The target is the biotin carboxyl carrier protein of acetyl-CoA carboxylase from Actinomycetota.

Target sequence: MPLSDEDVREILRIIDESDLAELQIETDGFSLHVVRGGGTGAGSGDAQPKASPEPAPADPPSAVPEPAASGDGHTTIPAPMLGTFYRAEAPGKPPFVDVGDRVEPDTIVCIIEVMKMMNSVPAGVAGTVAEVIAENAKLVEYGQPLFRIEPESA

The site lies mainly near the target's N-terminus, where a helix bearing Asp7, Glu10, Ile11 and Ile14 leads through Leu20 into a strand spanning Ala21 to Thr27. The starting design, a 65-residue minibinder, meets it with its second helix and first strand.

Starting sequence: SNYWEEMRKFPRENQRLIMFLARLVIKYGARIRARMRDRDGRLHNVIIFPDEDDPDDARVIITPD

Predicted complex (target, then binder):
């Protein structure tokens, strides 16, 4: 179903009126990517898809909530909140990471679901997943170990 | 109820925006990523995508920037 003219106009109005820093919308046949002050998306384009390179959202601070460094070459990624731990974006999807996968500090390793809100958890370090400590679809508590990471020291 | 506390981190205008974007996700099967500020001025990534188990709902992920 293509976006209606009304919805497109409302999206543009919201971008102009809100304090959004960035908005990216992708559907099956429509792609919009607007960055405040960036200069894209100001055209009167119709339903023609534009291939915009995805700007990397590689600006998360690597210390929220911080992995615990161990003195023996492993780092534990703690749960940032109480909720249900999921290894995948949705049922039936492959897990974000598995044992042996390399991760970067901004790599999403899991989701914690709280009250229908999915909160993604970044690895916070660069390294290799050594162990998945928490069980999929199980309740985890604030600070509970989720993953063990073997950091790459270069 | 605890849903309210998560949303109350943002100004009401941003809360309404998230609900509008979620309706676009439901209506068009869209995937949306936005960056917006909370009340403290800290940027967050807001990712909204279809709930494959419930076509009348969307999932919202909020992460620190």
């Amino acid at each position: 179903m293509p976006l209606s003219d009304e919805d497109v106009r409302e999206i543009l109005r919201i971008i102009d009126e809100s304090d959004l820093a960035e908005l990216q919308i992708e559907t099956d046949g429509f792609s919009l990517h607007v960055v405040r002050g960036g200069g894209t998306g100001a055209g009167s384009g119709d339903a023609q898809p534009k291939a915009s390179p995805e700007p990397a959202p590689a600006d998360p601070p690597s210390a929220v909530p911080e992995p615990a460094a161990s003195g023996d070459g492993h780092t534990t990624i703690p749960a940032p909140m109480l909720g249900t731990f999921y290894r995948a974006e949705a049922p039936g999807k492959p897990p974000f990471v598995d044992v042996g996968d390399r991760v970067e500090p901004d790599t999403i390793v899991c989701i914690i679901e709280v009250m229908k809100m999915m909160n993604s958890v970044p690895a916070g370090v660069a390294g290799t997943v050594a162990e998945v400590i928490a069980e999929n679809a199980k309740l985890v508590e604030y600070g509970q170990p989720l993953f063990r990471i073997e950091p790459e020291s270069a | 109820s605890n849903y309210w506390e998560e949303m109350r981190k943002f100004p009401r205008e941003n809360q309404r925006l998230i609900m509008f974007l979620a309706r676009l996700v439901i209506k068009y099967g869209a995937r949306i990523r936005a960056r917006m500020r909370d009340r403290d001025g800290r940027l967050h990534n807001v990712i909204i995508f279809p709930d494959e188990d419930d076509p009348d709902d969307a999932r919202v992920i909020i992460t620190p920037d």

All structures and outcomes here come from computation, not measurement. Each design is made from, and compared with, the best so far, called the parent.

## Design 1: L21F, P64A

Binder Leu21 rests against target Leu23, while Pro64 has no steady contact. Should the L21F/P64A variant bind more tightly than the parent?

Prediction: Yes, more tightly, and it becomes the parent. In a shifted pose, Phe21 reaches target Ile14 and Leu20 as well as Leu23. The larger ring plausibly fills the hydrophobic space between helix and strand, though P64A may contribute.

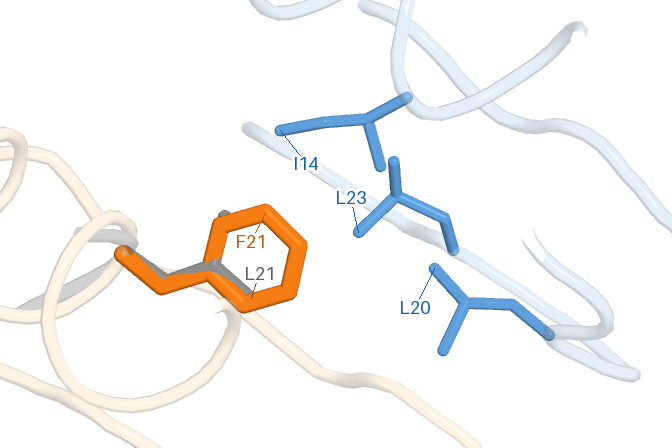
L21F near target Ile14, Leu20 and Leu23, with the old binder overlaid on the new pose (old side chain gray, new orange, target blue). These views use one predicted model apiece and draw its polar contacts as dashes; the text follows the consensus of the predictions, so the two can differ.

## Design 2: I32T, A34W

On the binder's first strand, Ile32 contacts target Ile25, and Ala34 grazes target Glu22 and Leu23. Is the I32T/A34W variant expected to be a stronger binder?

Prediction: No, far weaker. No reliable pose emerges. Threonine may weaken a hydrophobic contact, or tryptophan may crowd the paired strands.

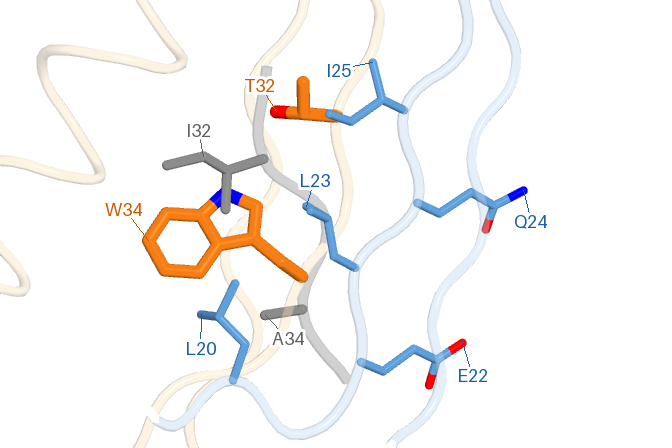
I32T and A34W beside target Glu22, Leu23 and Ile25.

## Design 3: F20R, K27E

Binder Phe20 covers target Glu10, Ile11 and Ile14, and Lys27 forms a salt bridge with target Asp7. Are F20R and K27E together favourable or unfavourable?

Prediction: Unfavourable. Arg20 pairs with Glu10 and still touches Ile14, but the Ile11 contact and Asp7 bridge disappear. Placing glutamate near an acidic helix and giving up aromatic surface probably outweigh the new pairing.

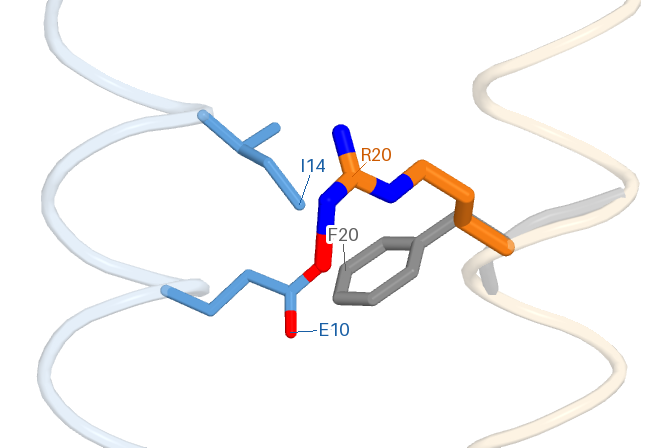
F20R near target Glu10 and Ile14, with the old binder overlaid.

## Design 4: Y28F, A58L

Binder Tyr28 nestles against target Met1, Pro2 and Leu3 and hydrogen-bonds to target Ser4 and Asp7. Binder Ala58 has no stable contact. Should the Y28F/A58L variant bind more tightly?

Prediction: No, less tightly. Phe28 keeps the packing but lacks the hydroxyl for those hydrogen bonds. The pose moves, and binder Lys27 loses its salt bridge. The hydroxyl may anchor this end of the helix, although A58L could also matter.

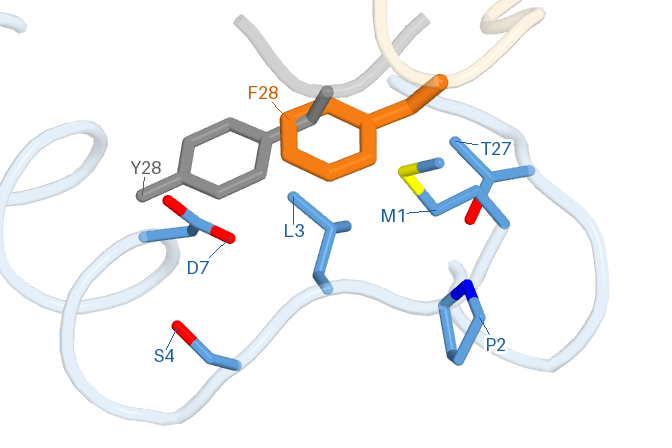
Y28F among target Met1, Pro2, Leu3, Ser4 and Asp7.

## Design 5: F20L, F21Y

Binder Phe20 and Phe21 together cover the target's hydrophobic Ile11, Ile14, Leu20 and Leu23. Is the F20L/F21Y variant predicted to be stronger?

Prediction: No, much weaker, with no dependable placement. Leucine offers less surface, and tyrosine may push a polar hydroxyl among nonpolar side chains.

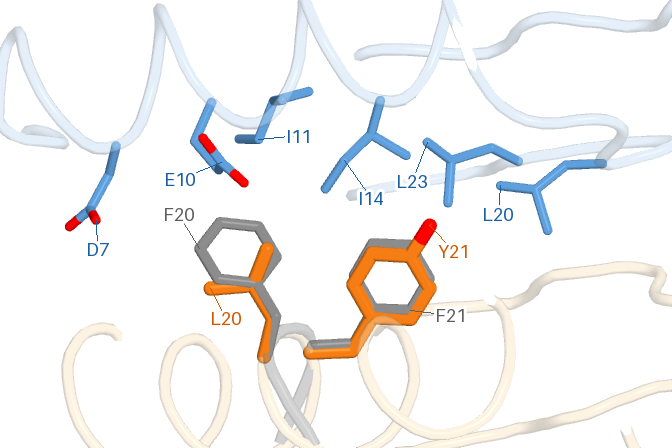
F20L and F21Y, laid onto the earlier pose, near target Ile11, Ile14, Leu20 and Leu23.

## Design 6: Y28I, R35Y

Binder Tyr28 holds the target's N-terminus, while Arg35 makes backbone hydrogen bonds with target Ala21 and Glu22. Are Y28I and R35Y favourable or unfavourable?

Prediction: Strongly unfavourable. The binder's position becomes uncertain. Isoleucine lacks both ring and hydroxyl, and R35Y removes a positive charge beside Glu22, so either end of the interface may suffer.

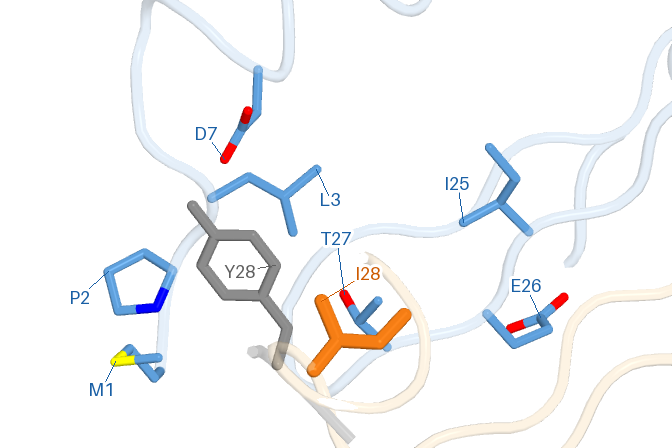
Y28I, laid onto the earlier pose, near target Met1, Pro2, Leu3 and Asp7.

## Design 7: F21Y, R23N, D51N

Binder Phe21 sits among target Ile14, Leu20 and Leu23, whereas binder Arg23 and Asp51 lack steady contacts. Should the F21Y/R23N/D51N variant bind more tightly?

Prediction: No, far less tightly, without a trustworthy pose. Both designs containing F21Y fare badly, suggesting that a hydroxyl is costly to bury here, though neither isolates it.

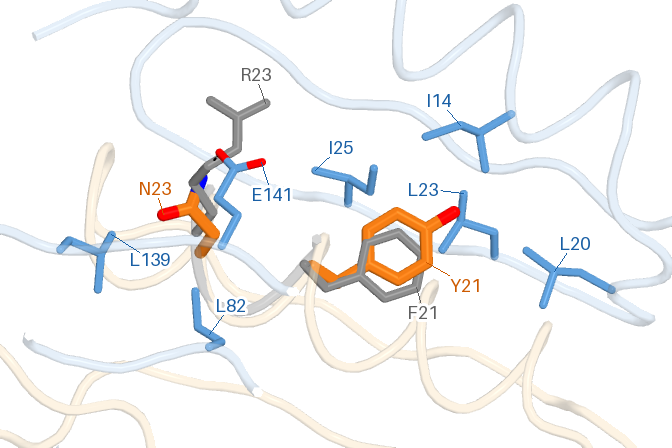
F21Y and R23N with target Ile14, Leu20, Leu23 and Glu141.

## Design 8: F20L, R33A, L43N

Binder Phe20 lies on the target helix, and binder Leu43 brushes target Ala21. Binder Arg33 forms a salt bridge with target Glu22 and hydrogen bonds with Gln24. Is the F20L/R33A/L43N variant expected to be stronger?

Prediction: No, weaker. Leu20 retains only target Ile14. Ala33 keeps the backbone bond to Gln24 and meets target Met115, but loses arginine's polar contacts. New contacts in the shifted pose apparently fail to compensate.

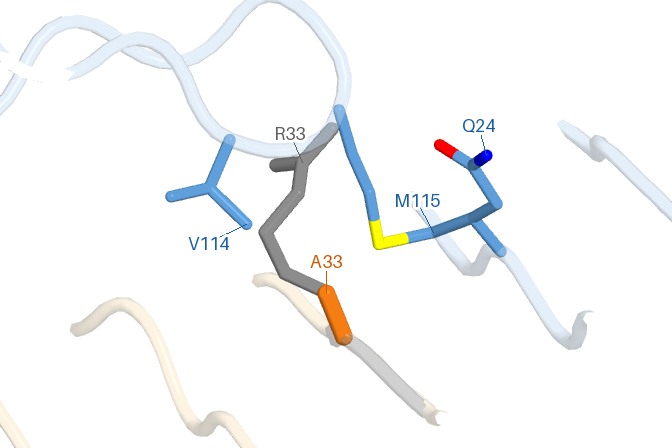
R33A near target Gln24, Val114 and Met115, with the old binder overlaid.

## Design 9: R35H, V60A

Binder Arg35 lies along target Glu22. Binder Val60, which touches target Met117 in the starting design, has no steady partner in the parent. Are R35H and V60A favourable or unfavourable?

Prediction: Very unfavourable, with no convincing pose. Histidine is shorter and mostly neutral, perhaps a poorer match for Glu22, while alanine may loosen the binder's own fold.

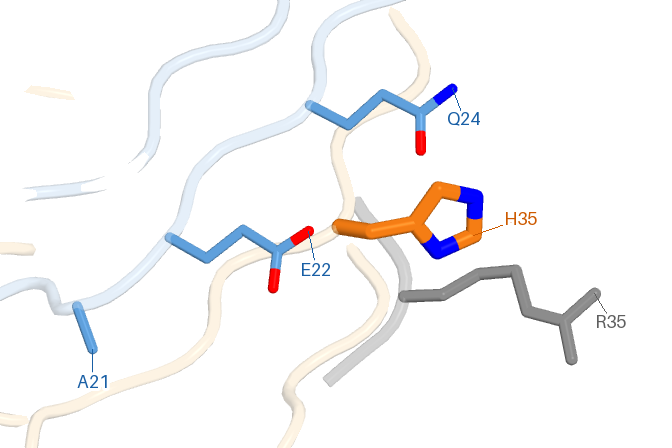
R35H beside target Ala21, Glu22 and Gln24.

## Design 10: I32Y, R33Y, V60W

Binder Ile32 meets target Ile25, Arg33 engages target Glu22 and Gln24, and binder Val60 has no lasting contact. Should the I32Y/R33Y/V60W variant bind more tightly?

Prediction: No, far less tightly. The binder cannot be placed reliably. Three bulky rings may disturb its sheet, and the charge that pairs with Glu22 is gone.

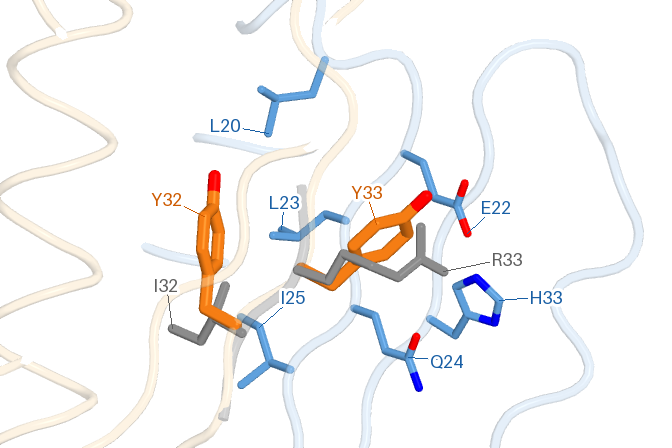
I32Y and R33Y, laid onto the earlier pose, near target Glu22, Gln24 and Ile25.

## Design 11: R31V, D54N

Binder Arg31 shares a backbone hydrogen bond with target Glu26, while Asp54, in a binder loop, has no steady contact. Is the R31V/D54N variant predicted to be stronger?

Prediction: No, it binds about as well, so the parent stays. Other contacts come and go as the pose shifts, but Val31 keeps the backbone bond, which is probably this position's main job.

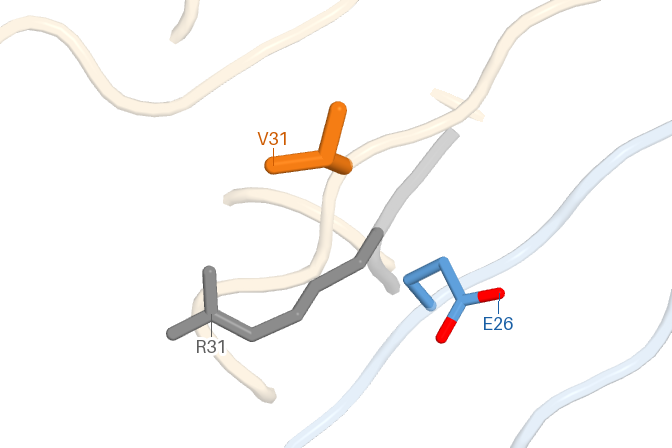
R31V opposite target Glu26.

## Design 12: K27R, D54E

Binder Lys27 pairs with target Asp7, and binder Asp54 has no regular target partner. Are K27R and D54E favourable or unfavourable?

Prediction: Neither; they look neutral and are not kept. Arg27 preserves the salt bridge, suggesting that either positive side chain serves.

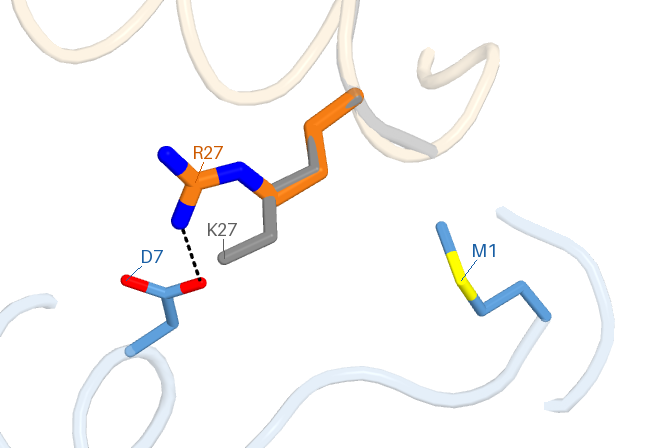
K27R near target Met1 and Asp7, with the old binder overlaid.

## Design 13: E5Y, L17N

Binder Leu17 touches target Ile14 and Leu20, while Glu5, in the binder's first helix, has no stable contact. Should the E5Y/L17N variant bind more tightly?

Prediction: Yes, more tightly, making it the new parent. The pose shifts, Asn17 touches only Ile14, and Tyr5 finds no steady partner. These contacts do not explain the gain.

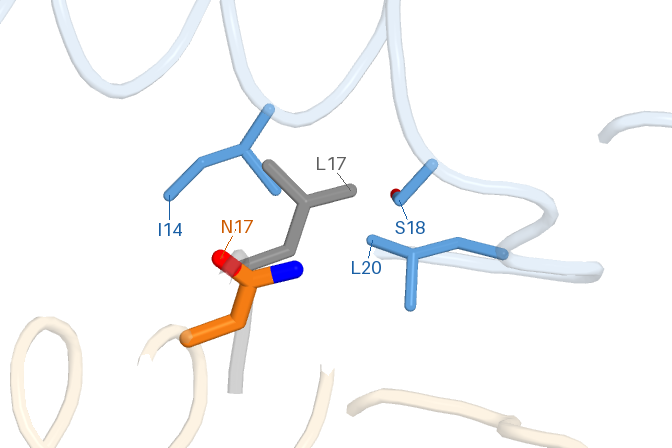
L17N near target Ile14, Ser18 and Leu20.

## Design 14: Y3V, L24H, Y28E

In this parent, binder Tyr3 hydrogen-bonds to the backbone of target Lys116 and Met117. Binder Leu24 contacts target Asp7 and Ile11, and binder Tyr28 holds the target's N-terminus. Is the Y3V/L24H/Y28E variant expected to be stronger?

Prediction: No, far weaker, and no credible pose remains. Glutamate may repel Asp7, histidine may suit Ile11 poorly, and valine cannot make side-chain hydrogen bonds.

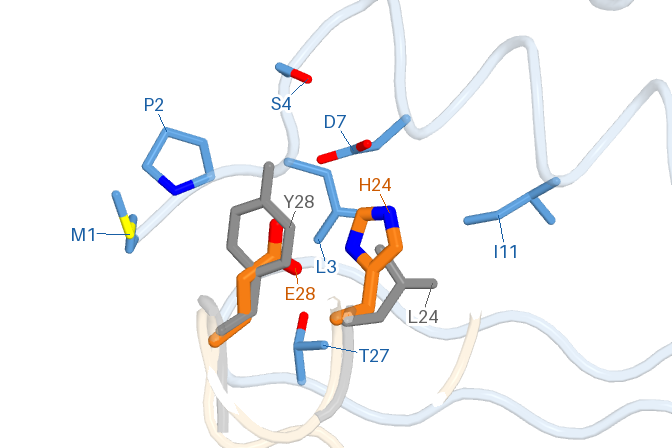
L24H and Y28E, laid onto the earlier pose, near target Leu3, Ser4, Asp7 and Ile11.

## Design 15: M7N, M19W, R35T

Binder Met7 leans on target Met117, and Met19 skims target Met81, Met117 and Asn119. Binder Arg35 pairs with target Ala21 and Glu22. Are M7N, M19W and R35T favourable or unfavourable?

Prediction: Highly unfavourable. Thr35 keeps the backbone bonds, but Asn7 and Trp19 make no steady contact. Binder Arg16 now bridges to target Glu10 while approaching the like-charged target Arg13. That repulsion, lost methionine packing or the missing charge at position 35 could be responsible.

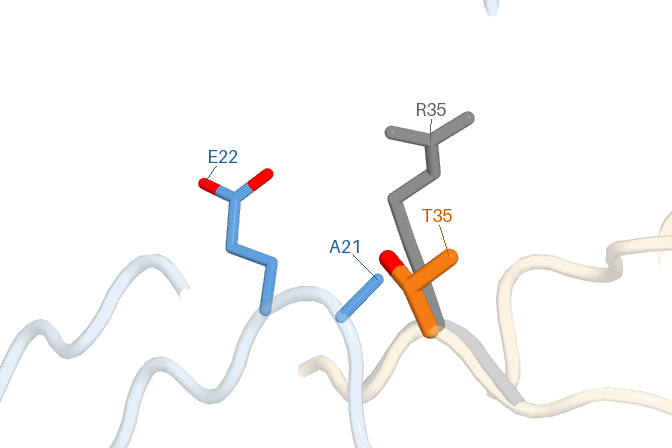
R35T beside target Ala21 and Glu22, with the old binder overlaid.

## Design 16: H44W, E52P, T63I

Binder His44 and Thr63 lie in strands and Glu52 in a loop, none steadily touching the target. Should the H44W/E52P/T63I variant bind more tightly?

Prediction: Yes, more tightly, and all three mutations are kept. The pose shifts, but the new residues also lack steady contacts, leaving the gain unexplained. A stiffer loop or better-packed sheet is one possibility.

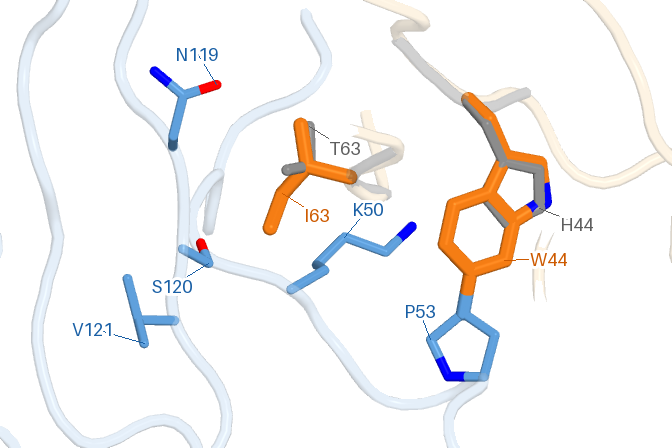
H44W and T63I with target Lys50, Pro53, Asn119 and Val121, with the old binder overlaid.

## What does this target want from a binder?

Design 16 is the best overall and is predicted to bind far better than the start. It carries E5Y, L17N, L21F, H44W, E52P, T63I and P64A.

Final sequence: SNYWYEMRKFPRENQRNIMFFARLVIKYGARIRARMRDRDGRLWNVIIFPDPDDPDDARVIIIAD

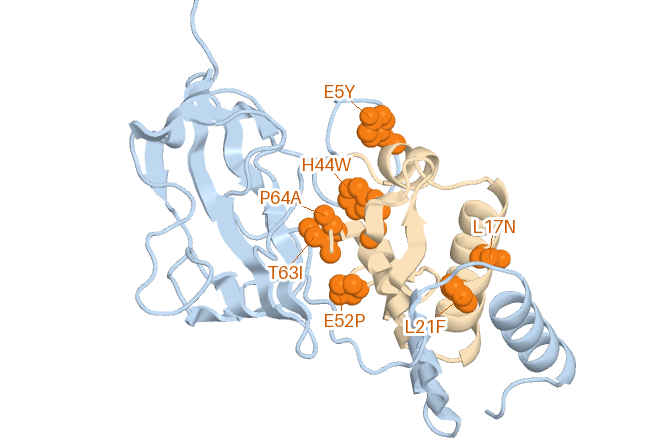
The final complex, with the target pale blue, the binder pale orange and side chains changed from the start as orange spheres.

On the binder's second helix, the predictions favor phenylalanines at 20 and 21 and leucine at 24, covering target Ile11, Ile14, Leu20 and Leu23. They also favor lysine or arginine at 27 for target Asp7, and tyrosine at 28, which both packs and hydrogen-bonds at the target's N-terminus. Binder position 17 accepts asparagine.

On the binder's first strand, they favor backbone pairing with target Ala21, Glu22, Gln24 and Glu26. Isoleucine at 32 and methionine at 36 supply hydrophobic contacts, alanine at 34 stays small, and arginines at 33 and 35 complement target Glu22. Position 31 tolerates valine.

Because the mutations come in groups, the cautions are inferences. The predictions argue against a hydroxyl at binder position 21, acidic residues facing target Asp7, bulky rings along the pairing strand, and replacing binder Phe20, Tyr28, Arg33 or Arg35.